Successive mutations in the first helix of a minibinder against a cupin-fold protein

The target is a Cupin 2 conserved barrel domain-containing protein, and cupins are known for their compact β-barrel fold. The chain considered here may be one domain of the full protein.

Target sequence: MEVFKITRVYVDAHGESHFEEIAKPLRSVGEIGFLSEPEEVESIIFRKVLPTYDYDFHTAPARQFIVLLDGEIEIETSLGKKRQFKASDILLVEDTTGKGHRTKNLIPAVRSSIFITLKAKAEE

The site combines strand and loop residues. The strands contribute Ile45, Arg47, Gln64, Phe115 and Thr117; the loops contribute Tyr53, Tyr55, Asp56, Phe57, His58, Thr59, Pro61, Gly98 and Lys99. It is therefore partly greasy, with polar and charged groups close by. The binder is a helical minibinder of 79 residues.

Starting binder sequence: SEEAEEIAERAREIRHLFPKIAMLGMANEEFLELEAEFKRLKENKEEYTPANLEELLERVRRRFREAKREVEERRRELR

All the starting contacts come from the binder's helix 1. Arg12 lies on the target's Lys99. Arg15 packs against Tyr55 and Asp56, its backbone hydrogen-bonds to Tyr55, and its side chain hydrogen-bonds to the backbone of Phe57. His16 hydrogen-bonds to Thr59, both side chain and backbone. Pro19 and Lys20 sit against Pro61, with a further hydrogen bond from Lys20 to that residue's backbone, and Met23 covers Ile45 and Pro61. Structures and outcomes alike are computed, and nothing here has been tested at the bench. Each round mutates the parent sequence, meaning the best design so far.

The first round combines R12M, F18P and P19F in helix 1. Judged against the parent sequence, the variant's predicted hold on the target is far looser, so the parent stays. Arg12 and Pro19 had contacted the target's Lys99 and Pro61, while Phe18 only grazed Tyr55. The model does not place the variant reliably, so its new contacts cannot be described. A likely reason is the proline at position 18, since proline cannot supply the usual backbone hydrogen bond within a helix, but the three mutations are not separated.

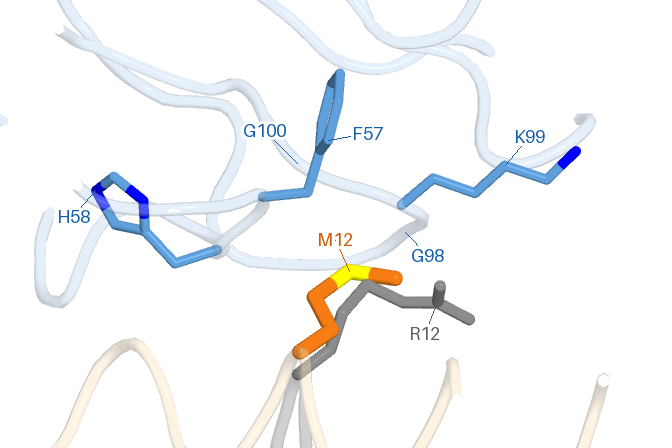
Close-up of R12M laid onto the parent's pose, with the old side chain gray, the new one orange and the target's Phe57, His58, Gly98, Lys99 and Gly100 blue. Dashes in these pictures mark polar contacts in a single prediction; the text counts only contacts that most of the models share.

The next round pairs R15P with F18I. The pair is worth a look because it is predicted to impair binding severely, and the parent sequence is kept. Arg15 had held the target's Tyr55, Asp56 and Phe57; Phe18 had little contact to lose. The variant again has no dependable placement. Proline at position 15 removes a charged side chain and may also disturb the helix, though the share due to F18I is unknown.

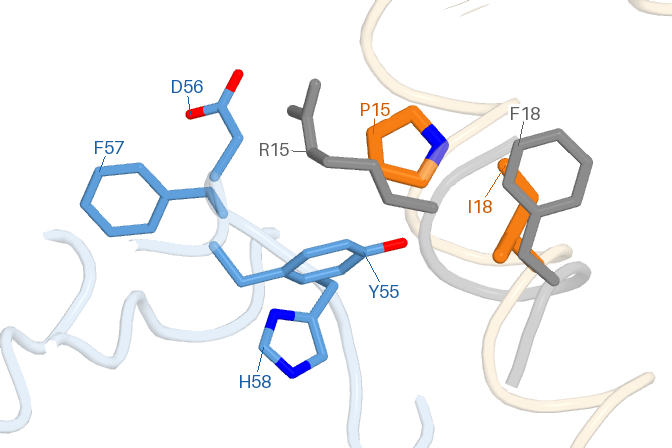
Close-up of R15P and F18I with the target's Tyr55, Asp56, Phe57 and His58.

R15S and K20P are then tried together. Binding to the target is what is examined, and the predicted result is a large loss relative to the parent sequence, which remains in place. The parent's Arg15 reaches Tyr55, Asp56 and Phe57, and its Lys20 lies on Pro61, all on the target. What replaces these contacts is unclear, because the modelled position is unreliable. Serine is shorter and uncharged, and proline is a poor fit for most helix interiors; either could contribute.

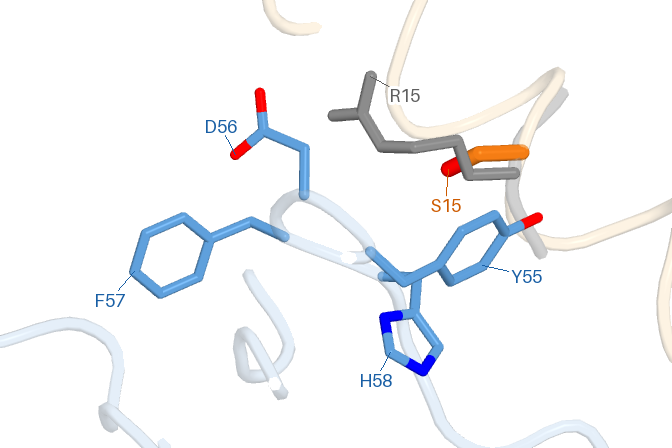
Close-up of R15S laid onto the parent's pose, with the target's Tyr55, Asp56, Phe57 and His58.

The following round makes H16T and M23F. As a variant of the parent sequence, this one is predicted to be a much stronger binder of the target, and it becomes the new parent. Thr16 keeps both hydrogen bonds to the target's Thr59 and now packs on it as well. Phe23 retains Ile45 and Pro61 and extends to Gln64, Phe115 and Thr117. The broad aromatic side chain plausibly suits this greasy patch, but the two mutations arrive together and the gain cannot be divided between them.

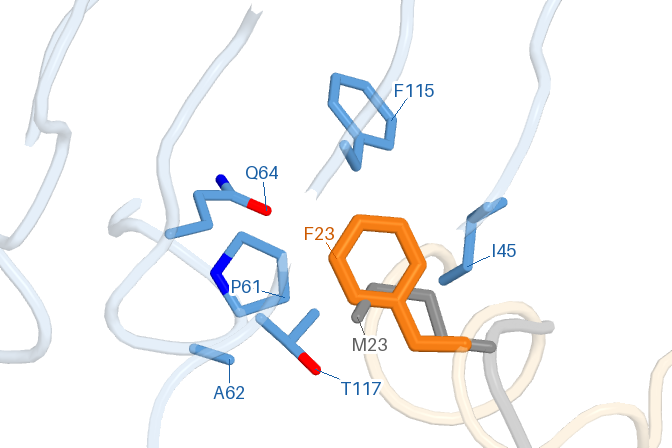
Close-up of M23F with the target's Ile45, Pro61, Ala62, Gln64, Phe115 and Thr117.

R15S returns, now with F23W. Judged against the new parent, the variant's hold on the target is predicted to be far looser, and the mutations are not carried forward. Ser15 keeps its backbone hydrogen bond to Tyr55 and some packing there, but loses the side-chain hydrogen bonds to the backbones of Asp56 and Phe57 and the packing on Asp56. Trp23 touches Ile45, Arg47, Pro61 and Phe115 and hydrogen-bonds to Gln64, but no longer packs on Thr117. The binder's Lys42 gains a salt bridge with the target's Asp56. That gain evidently does not compensate, and the shortened side chain at position 15 is one plausible cause.

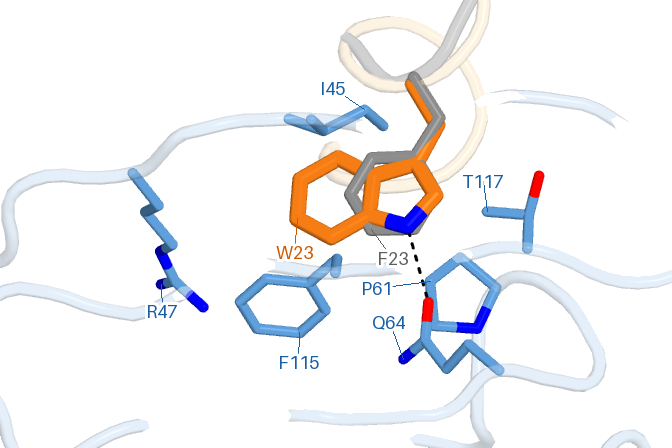
Close-up of F23W with the target's Ile45, Arg47, Pro61, Gln64, Phe115 and Thr117.

P19S and F23M come next. The pair is worth a look because it is not predicted to move binding appreciably, and the parent sequence is retained. Ser19 keeps Pro61 but gives up the target's Tyr55. Met23 still covers Ile45, Pro61 and Phe115, without Gln64 or Thr117. The contacts do not explain why these losses cost so little. The result also cautions against crediting the earlier gain to Phe23 alone.

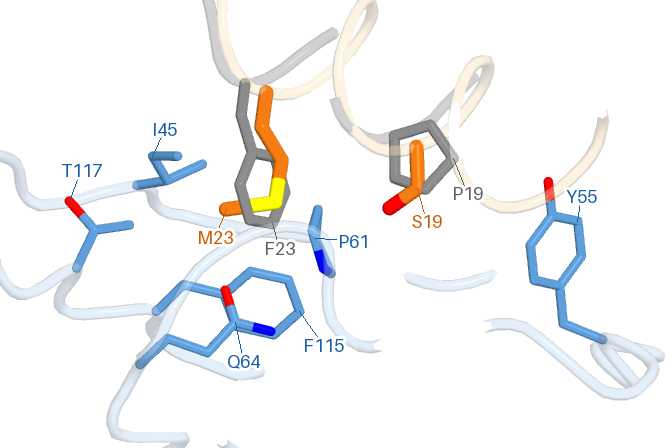
Close-up of F23M and P19S with the target's Ile45, Tyr55, Pro61, Gln64, Phe115 and Thr117.

The next mutations are R15Q and F18L. Binding to the target is again examined, and the predicted result is a large loss relative to the parent sequence, which stands. Gln15 preserves most of the old contacts with Tyr55, Asp56 and Phe57, losing only the hydrogen bond to the backbone of Asp56. Leu18 still barely meets Tyr55, and Thr16 no longer packs on Thr59. Losing a positive charge beside the acidic Asp56 may matter, but F18L is not isolated.

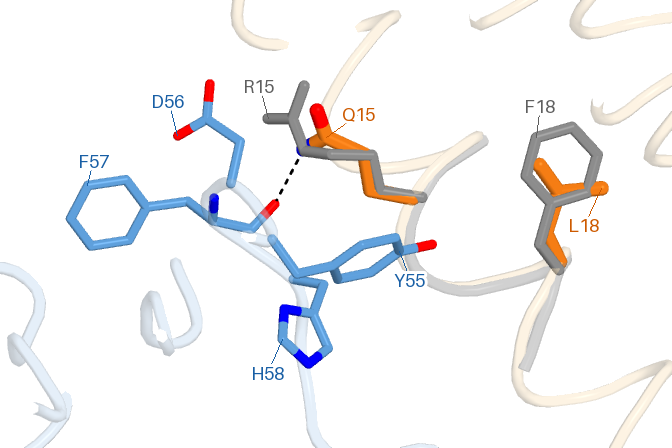
Close-up of R15Q and F18L with the target's Tyr55, Asp56, Phe57 and His58.

R15Y, F18L and K20E are combined in the next round. As a variant of the parent sequence, the triple mutant is predicted to be a much weaker binder of the target, and it is set aside. The parent's Arg15 engages Tyr55, Asp56 and Phe57, and its Lys20 packs on Pro61. No trustworthy arrangement is available for the replacements. Two positive charges are lost and a negative one is added near the target's Asp56, a plausible but unseparated cause.

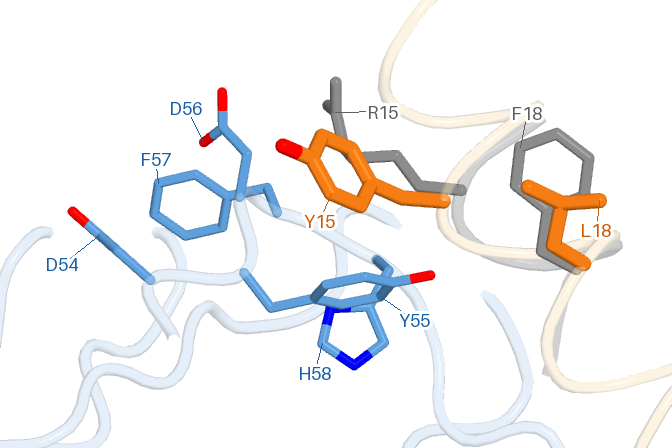
Close-up of R15Y and F18L with the target's Asp54, Tyr55, Asp56, Phe57 and His58.

The following round introduces R12L, R15L and P19I. Judged against the parent sequence, the variant's hold on the target is predicted to be looser, by a plain margin, so the parent remains. Leu12 reaches Phe57 and His58 as well as Lys99, and Ile19 adds His58 to Tyr55 and Pro61. Leu15 retains the backbone hydrogen bond and packing but cannot make Arg15's side-chain hydrogen bonds to the backbones of Asp56 and Phe57. Phe23 also loses Gln64, while Lys42 gains a salt bridge with Asp56. The lost polar contacts at position 15 may outweigh the added greasy ones.

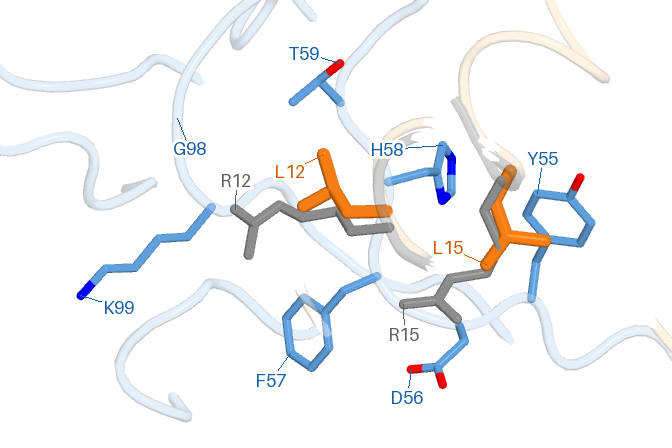
Close-up of R15L and R12L with the target's Tyr55, Asp56, Phe57, His58, Thr59, Gly98 and Lys99.

E9A, R12I and P19F are made together. This triple mutant is worth a look because it is predicted to improve binding to the target, by a plain margin, and it becomes the parent sequence. Residue 9 has no steady target contact before or after. Ile12 extends from Lys99 to Phe57 and His58, while Phe19 adds His58 and Phe115 to Tyr55 and Pro61. More greasy surface against these residues plausibly helps, though the contribution of each mutation is unresolved.

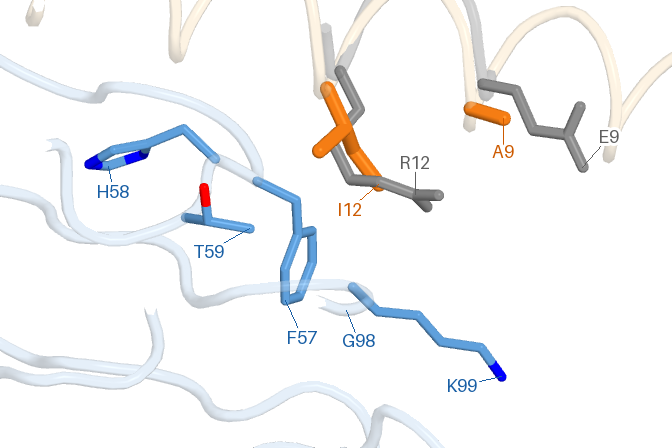
Close-up of R12I and E9A with the target's Phe57, His58, Thr59, Gly98 and Lys99.

F18V and K20Y follow. Binding to the target is what is examined, and the predicted result is a large loss relative to the parent sequence, which is kept. Val18 has the same marginal contact with Tyr55 as Phe18, and Tyr20 packs on Pro61 just as Lys20 does. The only listed loss is Ile12's packing on His58. These contacts do not account for so large a change.

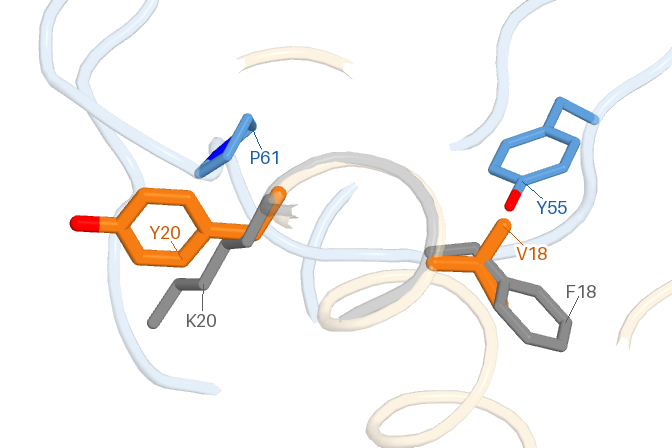
Close-up of K20Y and F18V with the target's Tyr55 and Pro61.

I12K, T16F and F23M are tested next. As a variant of the parent sequence, this one is predicted to be a much weaker binder of the target, and it is not adopted. The parent has Ile12 against Phe57, His58 and Lys99, Thr16 bonded to Thr59, and Phe23 across the strand patch. The variant's own contacts cannot be read with confidence. Placing a lysine near the target's Lys99 brings like charges together, and phenylalanine cannot make threonine's side-chain hydrogen bonds; either may contribute.

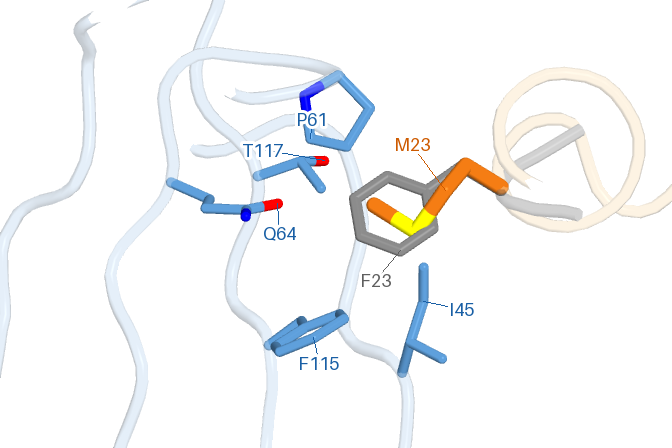
Close-up of F23M with the target's Ile45, Pro61, Gln64, Phe115 and Thr117.

Another round changes the same face through T16M, F19R and F23T. Judged against the parent sequence, its hold on the target is predicted to be far looser, and the parent stays. Met16 packs on Thr59 but loses both hydrogen bonds. Arg19 gains hydrogen bonds to Tyr53 and His58, yet loses Phe115 and lies near the like-charged Arg47. Thr23 keeps only Ile45. Ile12 loses His58, and Arg15 loses its backbone bond to Tyr55 and its side-chain bond to the backbone of Asp56. The reduced greasy contact at position 23 is a plausible part of a broad loss.

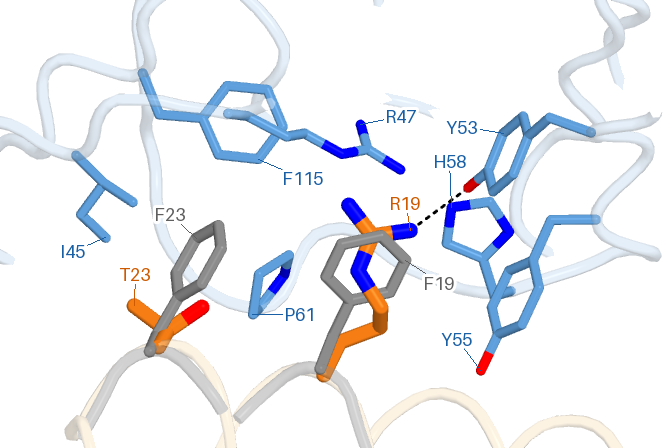
Close-up of F19R and F23T with the target's Ile45, Arg47, Tyr53, Tyr55, His58, Pro61 and Phe115.

R15K, K20Y and F23W are then combined. The set is worth a look because it is predicted to impair binding severely, leaving the parent sequence in place. Lys15 keeps its charge and its contacts with Tyr55, but loses packing on Asp56 and the side-chain hydrogen bonds to the backbones of Asp56 and Phe57. Tyr20 remains on Pro61. Trp23 retains all of Phe23's contacts and adds Ala62; Thr16 also gains Pro61, and Lys42 pairs with Asp56. Charge alone apparently does not replace arginine at position 15, although the other mutations may share the blame.

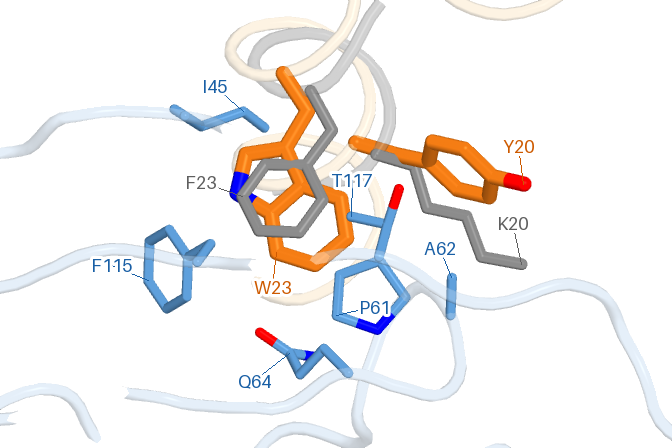
Close-up of F23W and K20Y with the target's Ile45, Pro61, Ala62, Gln64, Phe115 and Thr117.

F23R is joined by M26K in a loop and E73R in helix 3. Binding to the target is examined once more, and the predicted result is a large loss relative to the parent sequence, which is unchanged. Phe23 had covered Ile45, Pro61, Gln64, Phe115 and Thr117, whereas residues 26 and 73 had no steady target contact. The variant's placement is too uncertain to describe. A charged arginine is likely to sit poorly against this largely greasy patch, but the other two mutations also add positive charge.

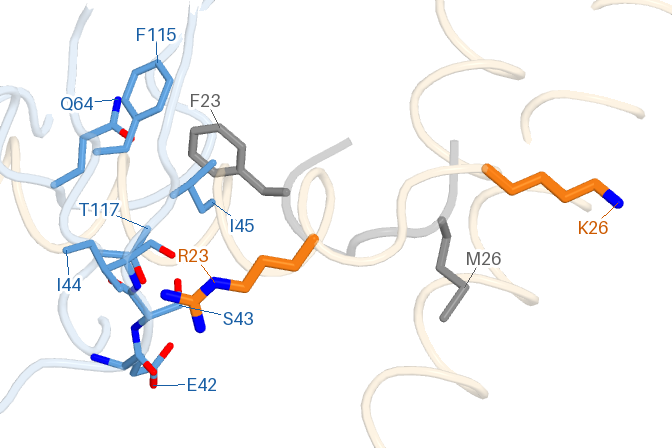
Close-up of F23R and M26K laid onto the parent's pose, with the target's Glu42, Ser43, Ile44, Ile45, Gln64, Phe115 and Thr117.

R15Q, F19L and F23L form the next set. As a variant of the parent sequence, it is predicted to be a much weaker binder of the target, and it is not carried forward. Gln15 loses only the hydrogen bond to the backbone of Asp56. Leu19 no longer reaches Phe115, and Leu23 gives up Gln64 and Thr117. Smaller, non-aromatic side chains cover less of the patch, which may explain part of the loss alongside the missing charge at position 15.

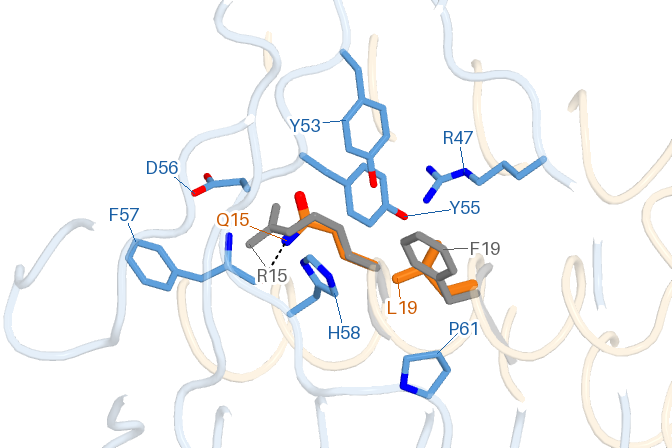
Close-up of R15Q and F19L with the target's Arg47, Tyr53, Tyr55, Asp56, Phe57, His58 and Pro61.

The best design overall is the parent sequence established by E9A, R12I and P19F on top of H16T and M23F. It is predicted to bind far better than the starting design, with a confidently modelled interface.

Final binder sequence: SEEAEEIAARAIEIRTLFFKIAFLGMANEEFLELEAEFKRLKENKEEYTPANLEELLERVRRRFREAKREVEERRRELR

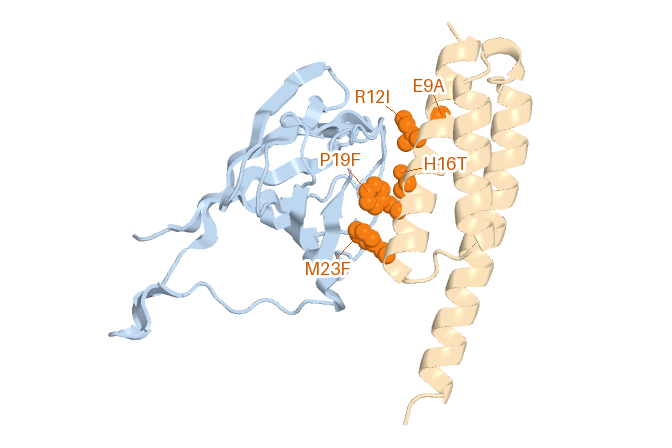
The whole final complex, with the target pale blue, the binder pale orange and the side chains that differ from the start shown as orange spheres.

Taken together, the predictions favor a binder that lays one face of helix 1 across the loops and the neighboring strand patch. Position 23 favors a broad, greasy side chain over Ile45, Pro61 and Phe115. Phenylalanine is present in the best design, but methionine matches it in one pairing, and tryptophan appears only in losing combinations. Position 19 also appears to suit phenylalanine, which spans Tyr55, His58, Pro61 and Phe115, provided the surrounding helix is sound. At position 12, isoleucine against Phe57, His58 and Lys99 belongs to the best combination; leucine makes the same contacts in a weaker one.

Position 15 favors arginine, which combines positive charge with hydrogen bonds to the loop backbone. Every replacement tried there loses, though always in company. Threonine at position 16 suits Thr59 because it both hydrogen-bonds and packs. Lysine at position 20 and phenylalanine at position 18 are best left alone, although their changes are never isolated and their contacts do not explain the losses. The predictions also advise against new prolines within helix 1 and against charge at position 23. These remain guides for design, since whether any of these sequences really binds is unknown.